# Reviewing a Minibinder Against a Bacterial RNA 2',3'-Cyclic Phosphodiesterase

## The surface being covered

The target was an RNA 2',3'-cyclic phosphodiesterase from Eubacteriales, and the chain used may be one domain of it. Enzymes of this family build their active site around two His-x-Thr motifs, here H40 to T42 and H123 to T125. The binder covered both, along with the surface around them. That surface is rich in arginine (R2, R81, R82, R118, R128 and R162), with exposed aromatic residues between (F4, F45, F79, W88 and Y169) and a few acids, notably E116 and E129.

Target sequence: MRLFIAINFDEEIKNYLMNLIEEFKQSAEKGNFTLRNNLHLTMVFIGEVSTDQLGLIKSAMNRIKEEPFSITIGGLGKFKRRGGDIYWVDVEKNQSLGSINSLLSSELRKAGFQIEDREFTPHLTLGREVILKTHQDMEKYKQLAQNREMQVTKVSLMKSERISGKLTYTEIYAKDL

The binder was a 75-residue minibinder made of helices. In the starting design, helix 1 lay along R2, F45, R162 and L167 of the target. The loop after it placed D22 against the second His-x-Thr motif. Helix 2 ran past I86, W88, R118 and F79, and helix 3 faced R81, E116 and F45.

Starting binder sequence: MSDKERLSQLIQQLEDDLAASDLDPALAAEAAGGGGASEPDLLLAFFERRARQYSPAEARMVREFLEREIRRERQ

Computed backbone of the complex, before any changes:
């Protein structure tokens, strides 16, 4: 199983993100944009997990002590590269996100998983390999990417797989805060 | 399964893992230094951090393929 731990968004935030993605699509010659059902904030990427290791991940998630907390989503990011740009939306750093990432990373490493030890910078990618039509006004995207708040009440264990050729994420476990 | 079919599966899986991890911006910033990185560059960087998850034979196939793609794009 290919697994990762994420915070999923409510419908209002998904609508906000999709509005921004659809605006990019209207102006794009090319791009690989995130599907609505795949929008998420990655907390920890795990990768290949055998069925007998699943309990170790659930145990790590059950040690999360945070109560429900607020996150702020907004601010457009871009990285220019050959073959098309990467666009994302920032998630404002806060102590609860940092504590959850740190706890999960530490517990999963102790359990023998290879966990990324890079600085945690919360964000979500809108599109990859994006080439916009010429003469685009970036100000409209910045205005659409204005801050929104959401309550976080749950952290999810997600399975990544292709179902009938479609990249699909399925929640297989969750920790309610 | 043929080596070509296996390689195609491994590359698709690597792309899907990169998408789930959302590490693209961080890897792009590290690899490019000035905006020169391509998609194969990002996939190779992501792969190398996780190469232990593959058999030595699989890792060679993936690395050789991505290195070839990188060379092709730099011509």
């Amino acid at each position: 199983m290919r697994l990762f731990i994420a915070i999923n968004f409510d419908e209002e935030i998904k609508n906000y993100l999709m509005n921004l993605i659809e605006e990019f699509k209207q102006s794009a010659e090319k791009g690989n944009f995130t599907l609505r059902n795949n929008l998420h904030l990655t907390m920890v990427f795990i990768g290949e997990v055998s069925t007998d290791q699943l309990g170790l991940i659930k145990s790590a998630m059950n040690r999360i002590k945070e109560e429900p907390f607020s996150i702020t989503i907004g601010g457009l990011g871009k990285f220019k590269r050959r073959g098309g740009d990467i666009y994302w939306v920032d998630v404002e750093k806060n102590q609860s996100l940092g504590s959850i990432n740190s706890l999960l990373s530490s517990e999963l490493r102790k359990a023998g998983f290879q966990i990324e030890d890079r600085e945690f910078t919360p964000h979500l990618t809108l599109g990859r390999e994006v080439i916009l039509k010429t003469h685009q006004d970036m100000e409209k995207y910045k205005q659409l990417a204005q801050n929104r708040e959401m309550q976080v009440t749950k952290v999810s264990l997600m399975k990544s797989e292709r179902i009938s050729g479609k990249l699909t994420y399925t929640e297989i476990y969750a920790k309610d805060l | 399964m043929s080596d070509k079919e296996r390689l195609s599966q491994l590359i698709q899986q690597l792309e899907d893992d990169l998408a789930a991890s959302d590490l693209d911006p961080a890897l792009a910033a590290e690899a490019a230094g000035g905006g020169g990185a391509s998609e194969p560059d990002l996939l190779l960087a992501f792969f190398e951090r996780r190469a232990r998850q593959y058999s030595p034979a699989e890792a060679r196939m993936v690395r050789e393929f991505l290195e070839r793609e990188i060379r092709r794009e730099r011509q």

Structures and binding outcomes alike were computed, never measured. Each candidate was compared with the reference, meaning the best design so far. It replaced the reference only if it was predicted to bind better; otherwise all its edits were dropped.

## Helix 1 acids and the D22 loop

One candidate combined D16W, in helix 1, with D22N, in the loop that follows. Probably, the pair left the binder binding the target far less tightly than the starting design. In the reference, binder D16 formed a salt bridge with target R162 and packed against R162 and L167; W16 kept the packing but lost the salt bridge. Binder D22 had paired with target R128 and hydrogen-bonded to T125. N22 still bonded to the backbone of T125, and added the backbone of H40 and the side chain of T42, but no longer paired with R128. The likely reason is lost negative charge opposite two arginines, though the edits cannot be separated.

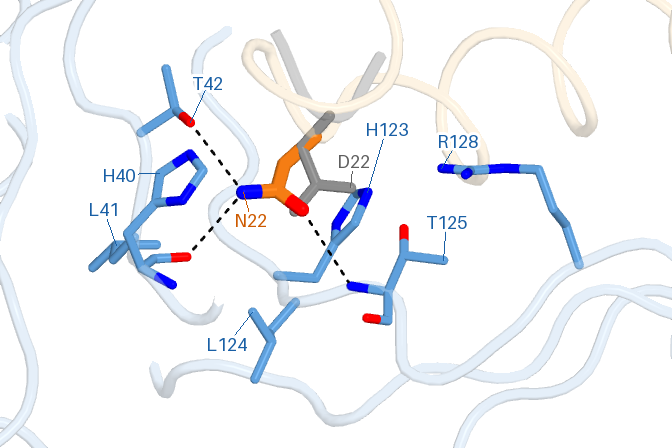
Close-up of D22N near target residues H40, T42, T125 and R128, with the old side chain in gray, the new one in orange and the target's residues in blue. Each close-up shows one of several predicted models, with close polar atoms joined by dashes; the text counts only contacts that most of the models share.

The next candidate carried D16H, D17E and D22S, again in helix 1 and its following loop. Engineered into the reference, the three edits were predicted to loosen binding to the target by a large margin. The reference had D16 on target R162, D17 in a salt bridge with R2 and packed on F45, and D22 at H123, T125 and R128. The model could not place this candidate on the target with confidence, so its new contacts cannot be read. Nor can the result be assigned to any one edit, including the mild, charge-preserving D17E.

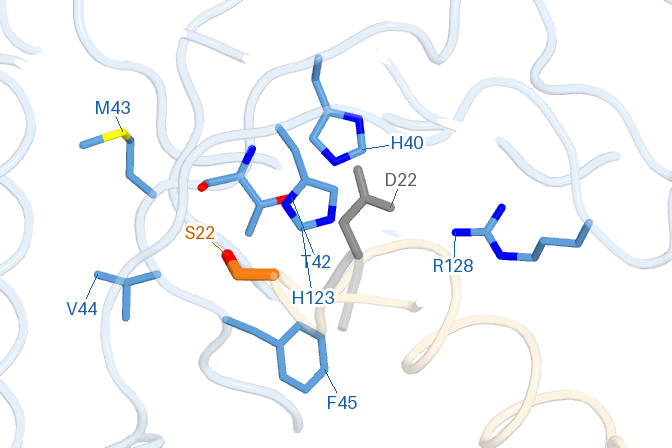
D22S laid onto the earlier design's pose, near target residues H40, T42, H123 and R128.

## The start of helix 2 and the middle of helix 3

D24P and P25V, at the start of helix 2, were tried with R50Y in helix 3. Under this variant, interaction with the target was predicted to be essentially unaffected. P24 gave up D24's salt bridge with target R128 and its contact with I86, while V25 stayed on W88 and H123 just as P25 had. Y50 kept R50's packing on target F45 but lost a hydrogen bond to the backbone of I46. Elsewhere, binder E39 gained a salt bridge with R128, and Q53 gained hydrogen bonds to R2 and the backbone of I46. These gains may have offset the losses.

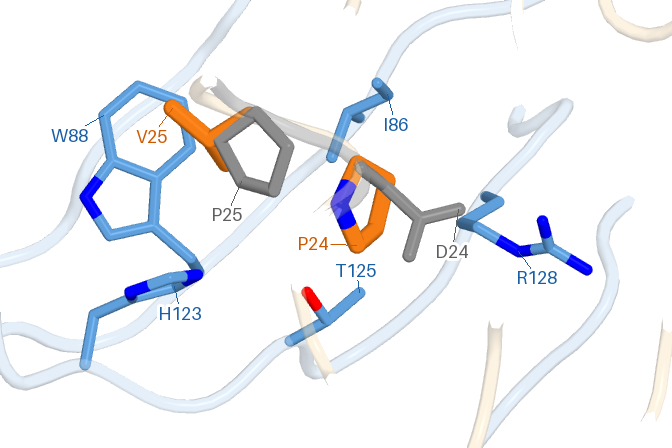
Close-up of D24P and P25V near target residues I86, W88, H123 and R128.

## Position 19 and its neighbors

A19V, late in helix 1, came with L27V in helix 2 and A32L in the loop after helix 2. Due to these edits, the interaction was predicted to be undermined. A19 had only grazed the target, whereas V19 packed against L167. V27 likewise gained a firmer contact with R118. L32, however, lost A32's place on F79, which binder A29 took over, and binder D24 lost its packing on I86 and R128. A reasonable inference is that the added nonpolar contact did not repay the loosening around D24.

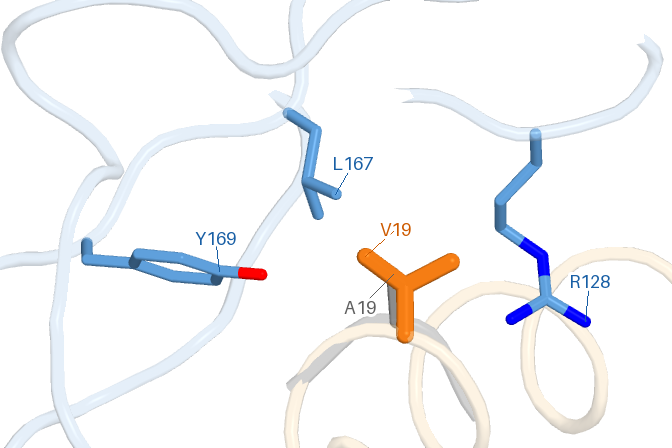
Close-up of A19V near target residues R128, L167 and Y169.

A further candidate paired A19P with L18M, its neighbor in helix 1. With these edits, the binder appeared, in the predictions, to bind the target far less tightly. M18 stayed at the fringe of R128, as L18 had been, and P19 still only skimmed H40, L167 and Y169. Binder D22 lost packing on T125, and D24 lost its contact with I86, despite small gains elsewhere. The contacts alone do not account for so large a drop. Proline is a poor fit inside a helix, which may have contributed.

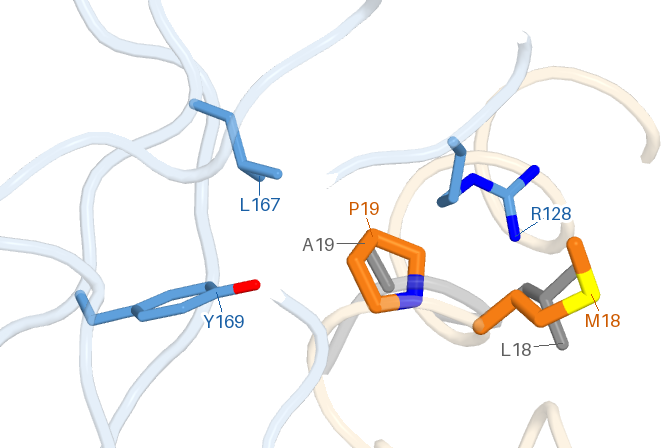
Close-up of L18M and A19P near target residues R128, L167 and Y169.

A19L was then tested with A29G in helix 2 and E39I in helix 3. As for this trio, the binder was predicted to end up binding worse. L19 packed on target L167, while G29 remained as slight a neighbor of F79 as A29 had been. E39 had held a salt bridge with target R81; I39 gave that up and packed on E129 instead. A new salt bridge between binder D41 and target R82 did not rescue the design. One plausible cause is that isoleucine has no charge to offer either R81 or E129.

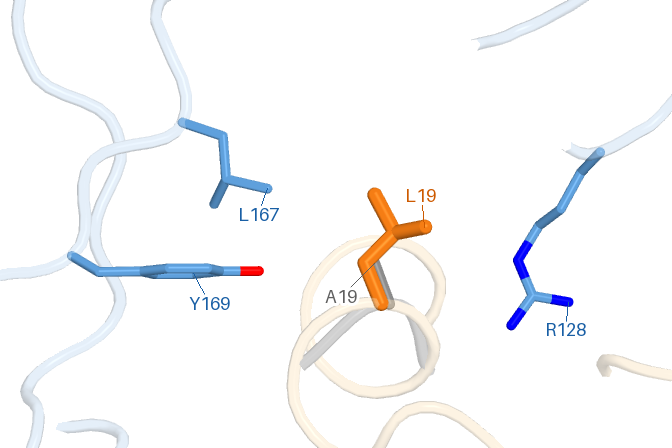
Close-up of A19L near target residues R128, L167 and Y169.

## The face of helix 1 over F45

A20L, on the face of helix 1 that meets the target's aromatic residues, was combined with R49K in helix 3. Probably, in the model's terms, the two left the binder binding the target far less tightly. L20 kept A20's packing on F4, F45 and Y169, but its backbone kept only the hydrogen bond to T42 and lost the one to H40. K49 lost R49's salt bridge with target E116. Binder D22 also lost its packing on L124 and T125 and its bond to the backbone of T125. Leucine's extra bulk may have disturbed this close contact, but R49K could share the blame.

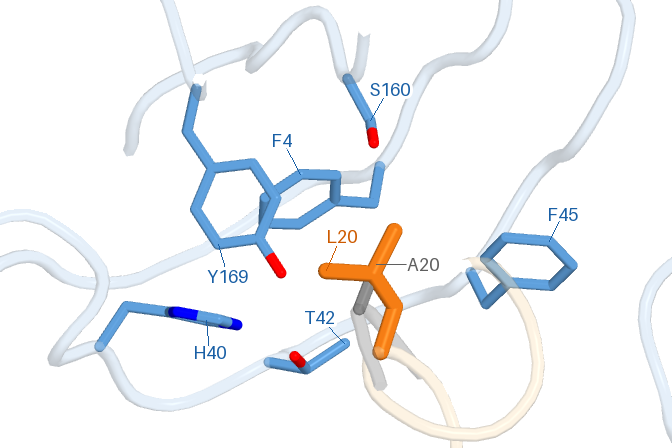
Close-up of A20L near target residues F4, H40, T42, F45 and Y169.

Q12G, A19R and S21R, all in helix 1, made up another candidate. Engineered into the reference, they were predicted to loosen binding to the target. G12 lost Q12's packing on R162. R19 packed on L167 but sat near R128, a residue of like charge. R21 did better locally, keeping S21's contact with F45 and adding a salt bridge with target E116. Binder D22, meanwhile, lost its salt bridge with R128 and its backbone hydrogen bond to H123. Repulsion between R19 and R128 is a likely contributor.

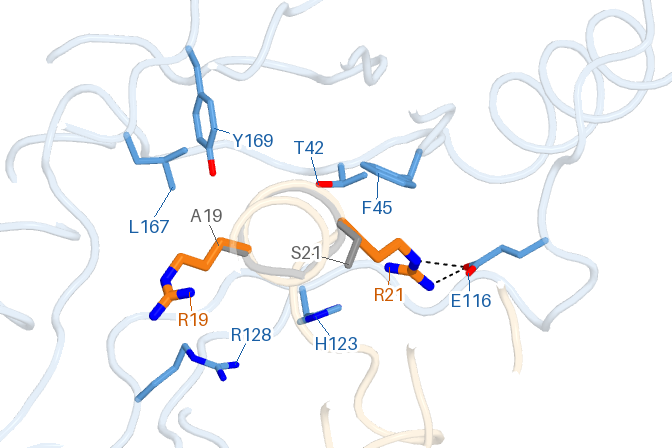
Close-up of A19R and S21R near target residues F45, E116, R128 and L167.

## Positions 19 and 24

A19E, in helix 1, was joined by D24E, at the start of helix 2. Under this variant, interaction with the target was predicted to be favoured. A19 had made only slight contact, while E19 packed on L167 and formed a salt bridge with target R128. E24 kept D24's packing on I86 and its salt bridge with R128, and added another with R81. Some contacts were lost, including D22's pairing with R128. The simplest inference is that more negative charge suited these arginines, though the two edits were not tested apart. Both were carried forward, so the reference now held E19 and E24.

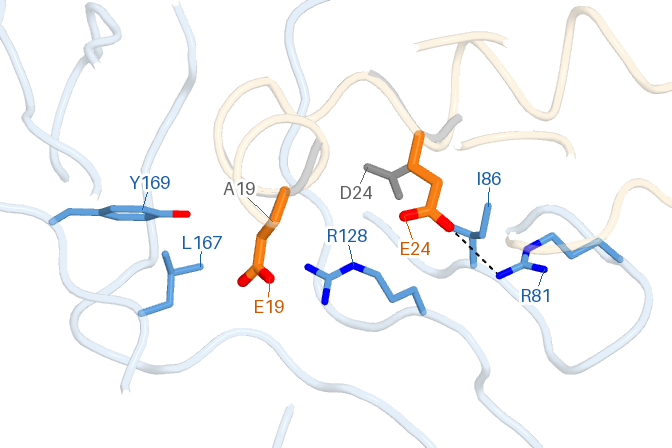
Close-up of A19E and D24E near target residues R81, I86, R128 and L167.

## The loop before helix 3, and helix 3 itself

G36E, in the loop before helix 3, was added together with Q53R in helix 3. Due to these edits, the interaction was predicted to be neither reinforced nor undermined to any real degree. E36 came near target K80, R81 and R82 without settling into a salt bridge. R53 went further than Q53, which had only brushed Q114, and hydrogen-bonded to Q114 and to the backbone of I46. Why these additions brought no predicted gain is not clear from the contacts.

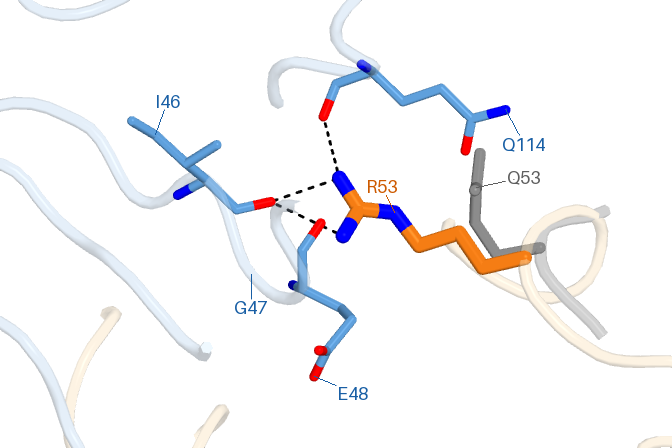
Close-up of Q53R near target residues I46, G47, E48 and Q114.

S38W, in the same loop, was tried with E39R and R49Y in helix 3. With these edits, the binder appeared, as modelled, to bind the target just as tightly. W38 packed on target R82, and its backbone hydrogen-bonded to R81. R39 exchanged E39's salt bridge with R81 for one with E129, while coming close to R128, a like charge. Y49 lost R49's salt bridge with E116 but still packed there, and it bonded to the backbone of D117. Gains and losses probably balanced, and the reference was kept.

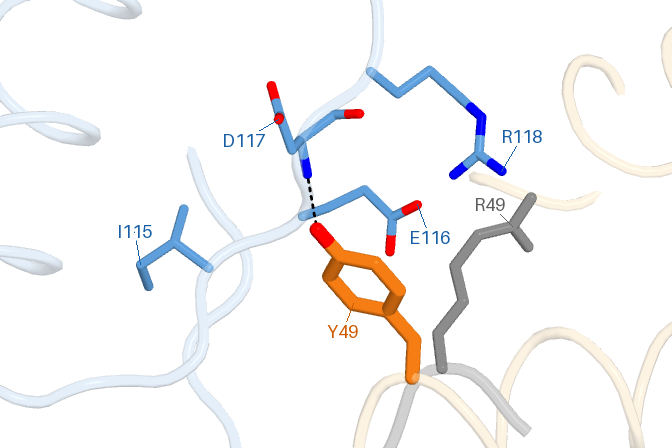
Close-up of R49Y near target residues E116, D117 and R118.

## The D22 loop and helix 2

D22N returned, now with E24D and E30R in helix 2. As for this combination, the binder was predicted to end up binding worse than the reference. N22 hydrogen-bonded to H40, T42 and the backbone of T125, so it was hardly idle. D24, one carbon shorter than E24, left R81, R128 and I86 and paired with target R118 instead. R30 lost E30's salt bridge with R118 and made no steady contact. Placing a positive charge near R118 is a likely part of the problem, but the three edits remain entangled.

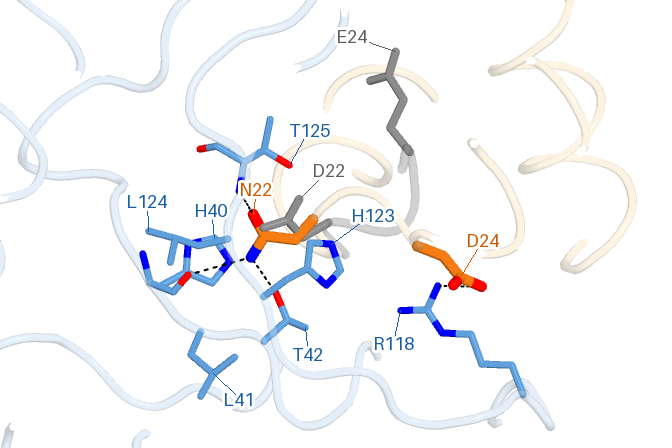
Close-up of D22N and E24D near target residues H40, T42, R118, H123 and T125.

## Helix 1 beside R2 and R162

Q13Y and D16L, in helix 1, were combined with R74Q in helix 4. Probably, by the same computed comparison, they left the binder binding the target far less tightly. Y13 packed on target R2, as Q13 had. L16 lost D16's salt bridge with R162 and its contact with L167, turning to R2 and E161. Q74 removed a positive charge that had sat near R82, yet made no steady contact of its own. Binder E19 picked up a salt bridge with R162, which evidently did not compensate. Losing the acid at position 16 is the likeliest reason.

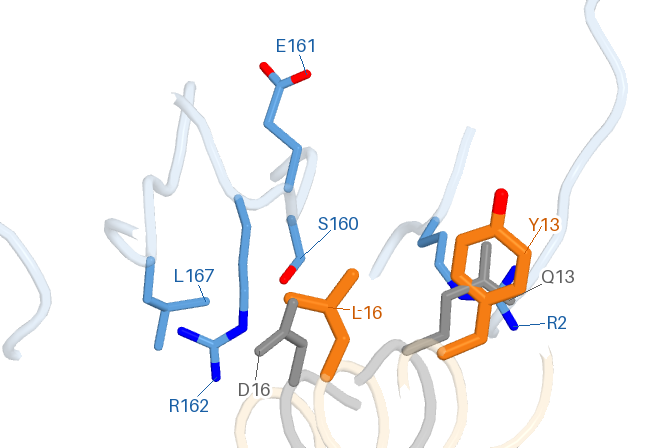
Close-up of Q13Y and D16L near target residues R2, E161, R162 and L167.

## F45 and R118

S21F in helix 1, E30Q in helix 2 and F46V in helix 3 were tested together. Engineered into the reference, they were predicted to loosen binding to the target severely. F21 still packed on target F45, but binder A20 lost its own contact there. Q30 gave up the salt bridge with R118, and V46 lost even the light touch F46 had on F45. A new salt bridge between binder E39 and target R128 was not enough. The uncharged Q30 offers R118 no ionic partner, which may explain part of the drop.

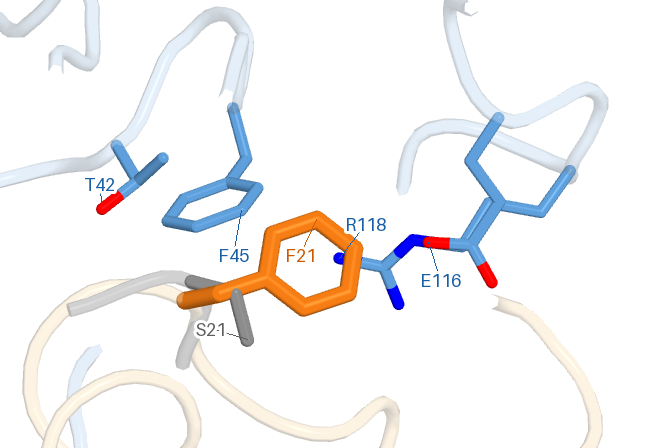
Close-up of S21F near target residues T42, F45, E116 and R118.

## The 35–36 loop and position 50

G35P and G36E, in the loop before helix 3, were combined with R50Y in helix 3. Under this variant, interaction with the target was predicted to be favoured. P35 formed a backbone-to-backbone hydrogen bond with target R82, and E36 now made a salt bridge with that residue. Y50 kept R50's packing on F45. Binder D22 also gained contact with H123, although E24 lost its salt bridge with R81. The new charge pairing at R82 probably helped, but no test isolated it. All three edits were carried forward, alongside E19 and E24.

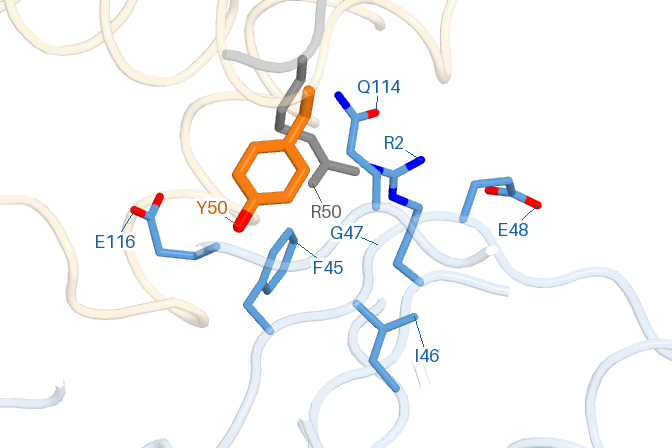
Close-up of R50Y near target residues F45, I46, Q114 and E116.

## Helix 2 and the second His-x-Thr motif

P25V and A26S, in helix 2, were tried with L42I in helix 3. Due to these edits, the interaction was predicted to be undermined. All three new side chains held their places: V25 on target W88 and H123, S26 on R118 and I42 on R81. The visible losses were at binder D22, which gave up a hydrogen bond to H123 and its packing on L124 and T125. That indirect loosening is the more likely cause, though the contacts do not show which edit led to it.

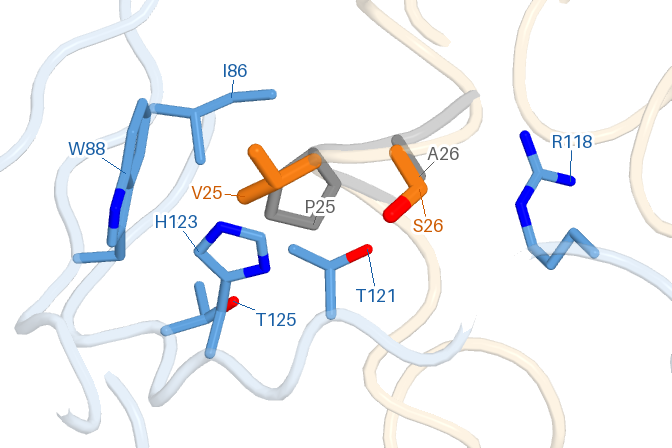
Close-up of P25V and A26S near target residues W88, R118, H123 and T125.

D22L, in the loop after helix 1, was paired with L27E in helix 2. With these edits, the binder appeared, in the predictions, to bind the target far less tightly. D22 had hydrogen-bonded to H123 and T125 and packed along the motif; L22 lost all of that and packed on T42 and F120. E27 gained a salt bridge with target R118 but sat near E116, a like charge. The likely reason is that leucine's nonpolar side chain cannot replace the aspartate's hydrogen bonds.

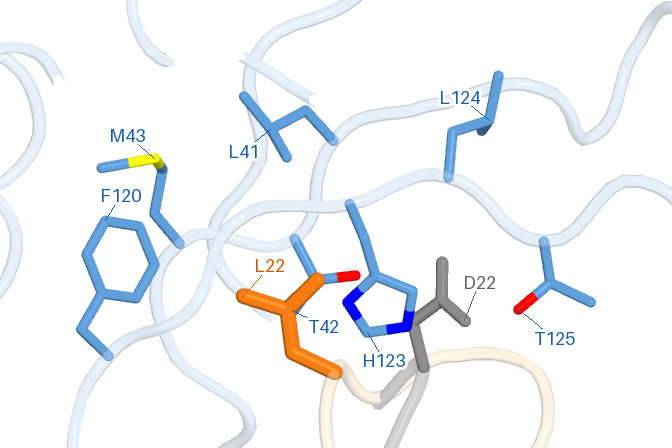
Close-up of D22L near target residues T42, F120, H123 and T125.

## The best design

The best design overall was therefore the reference carrying A19E, D24E, G35P, G36E and R50Y. It was predicted to bind better than the starting design, and its modelled interface was confident.

Final binder sequence: MSDKERLSQLIQQLEDDLEASDLEPALAAEAAGGPEASEPDLLLAFFERYARQYSPAEARMVREFLEREIRRERQ

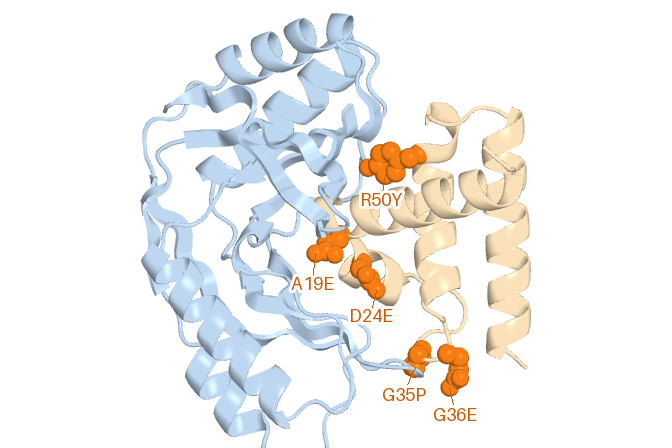
The whole final complex, with the target in pale blue, the binder in pale orange and the side chains that differ from the start shown as orange spheres.

## What this target wants from a binder

The predictions favor acids set against the target's arginines. Binder D16 opposite R162 is the clearest case: tryptophan, histidine and leucine there all belonged to much weaker candidates, though never alone. D17 opposite R2 is best left as it is, on thinner evidence. At position 19, glutamate was in a better candidate, while valine, leucine, proline and arginine were all in worse ones. Glutamate at 24 and 36 also came through in improved combinations, reaching R128 and R82. E30 opposite R118 looks worth keeping, since both arginine and glutamine there came with losses.

D22 appears to be the polar anchor at the second His-x-Thr motif. Asparagine, serine and leucine all accompanied weaker predictions, even when asparagine made several hydrogen bonds, so aspartate is favored.

Near F4, F45 and Y169, the predictions favor small residues on helix 1: alanine at 20 and serine at 21. Tyrosine at 50 can supply an aromatic contact with F45. Helix 3 seems more forgiving at positions 39, 49 and 53, where some substitutions cost nothing, although isoleucine at 39 and lysine at 49 appeared in weaker candidates.

What to avoid, on this evidence, is positive charge facing R118 or R128, nonpolar replacements for the key acids, and proline within helix 1. Because every candidate combined edits, testing these positions singly would be the most useful next step.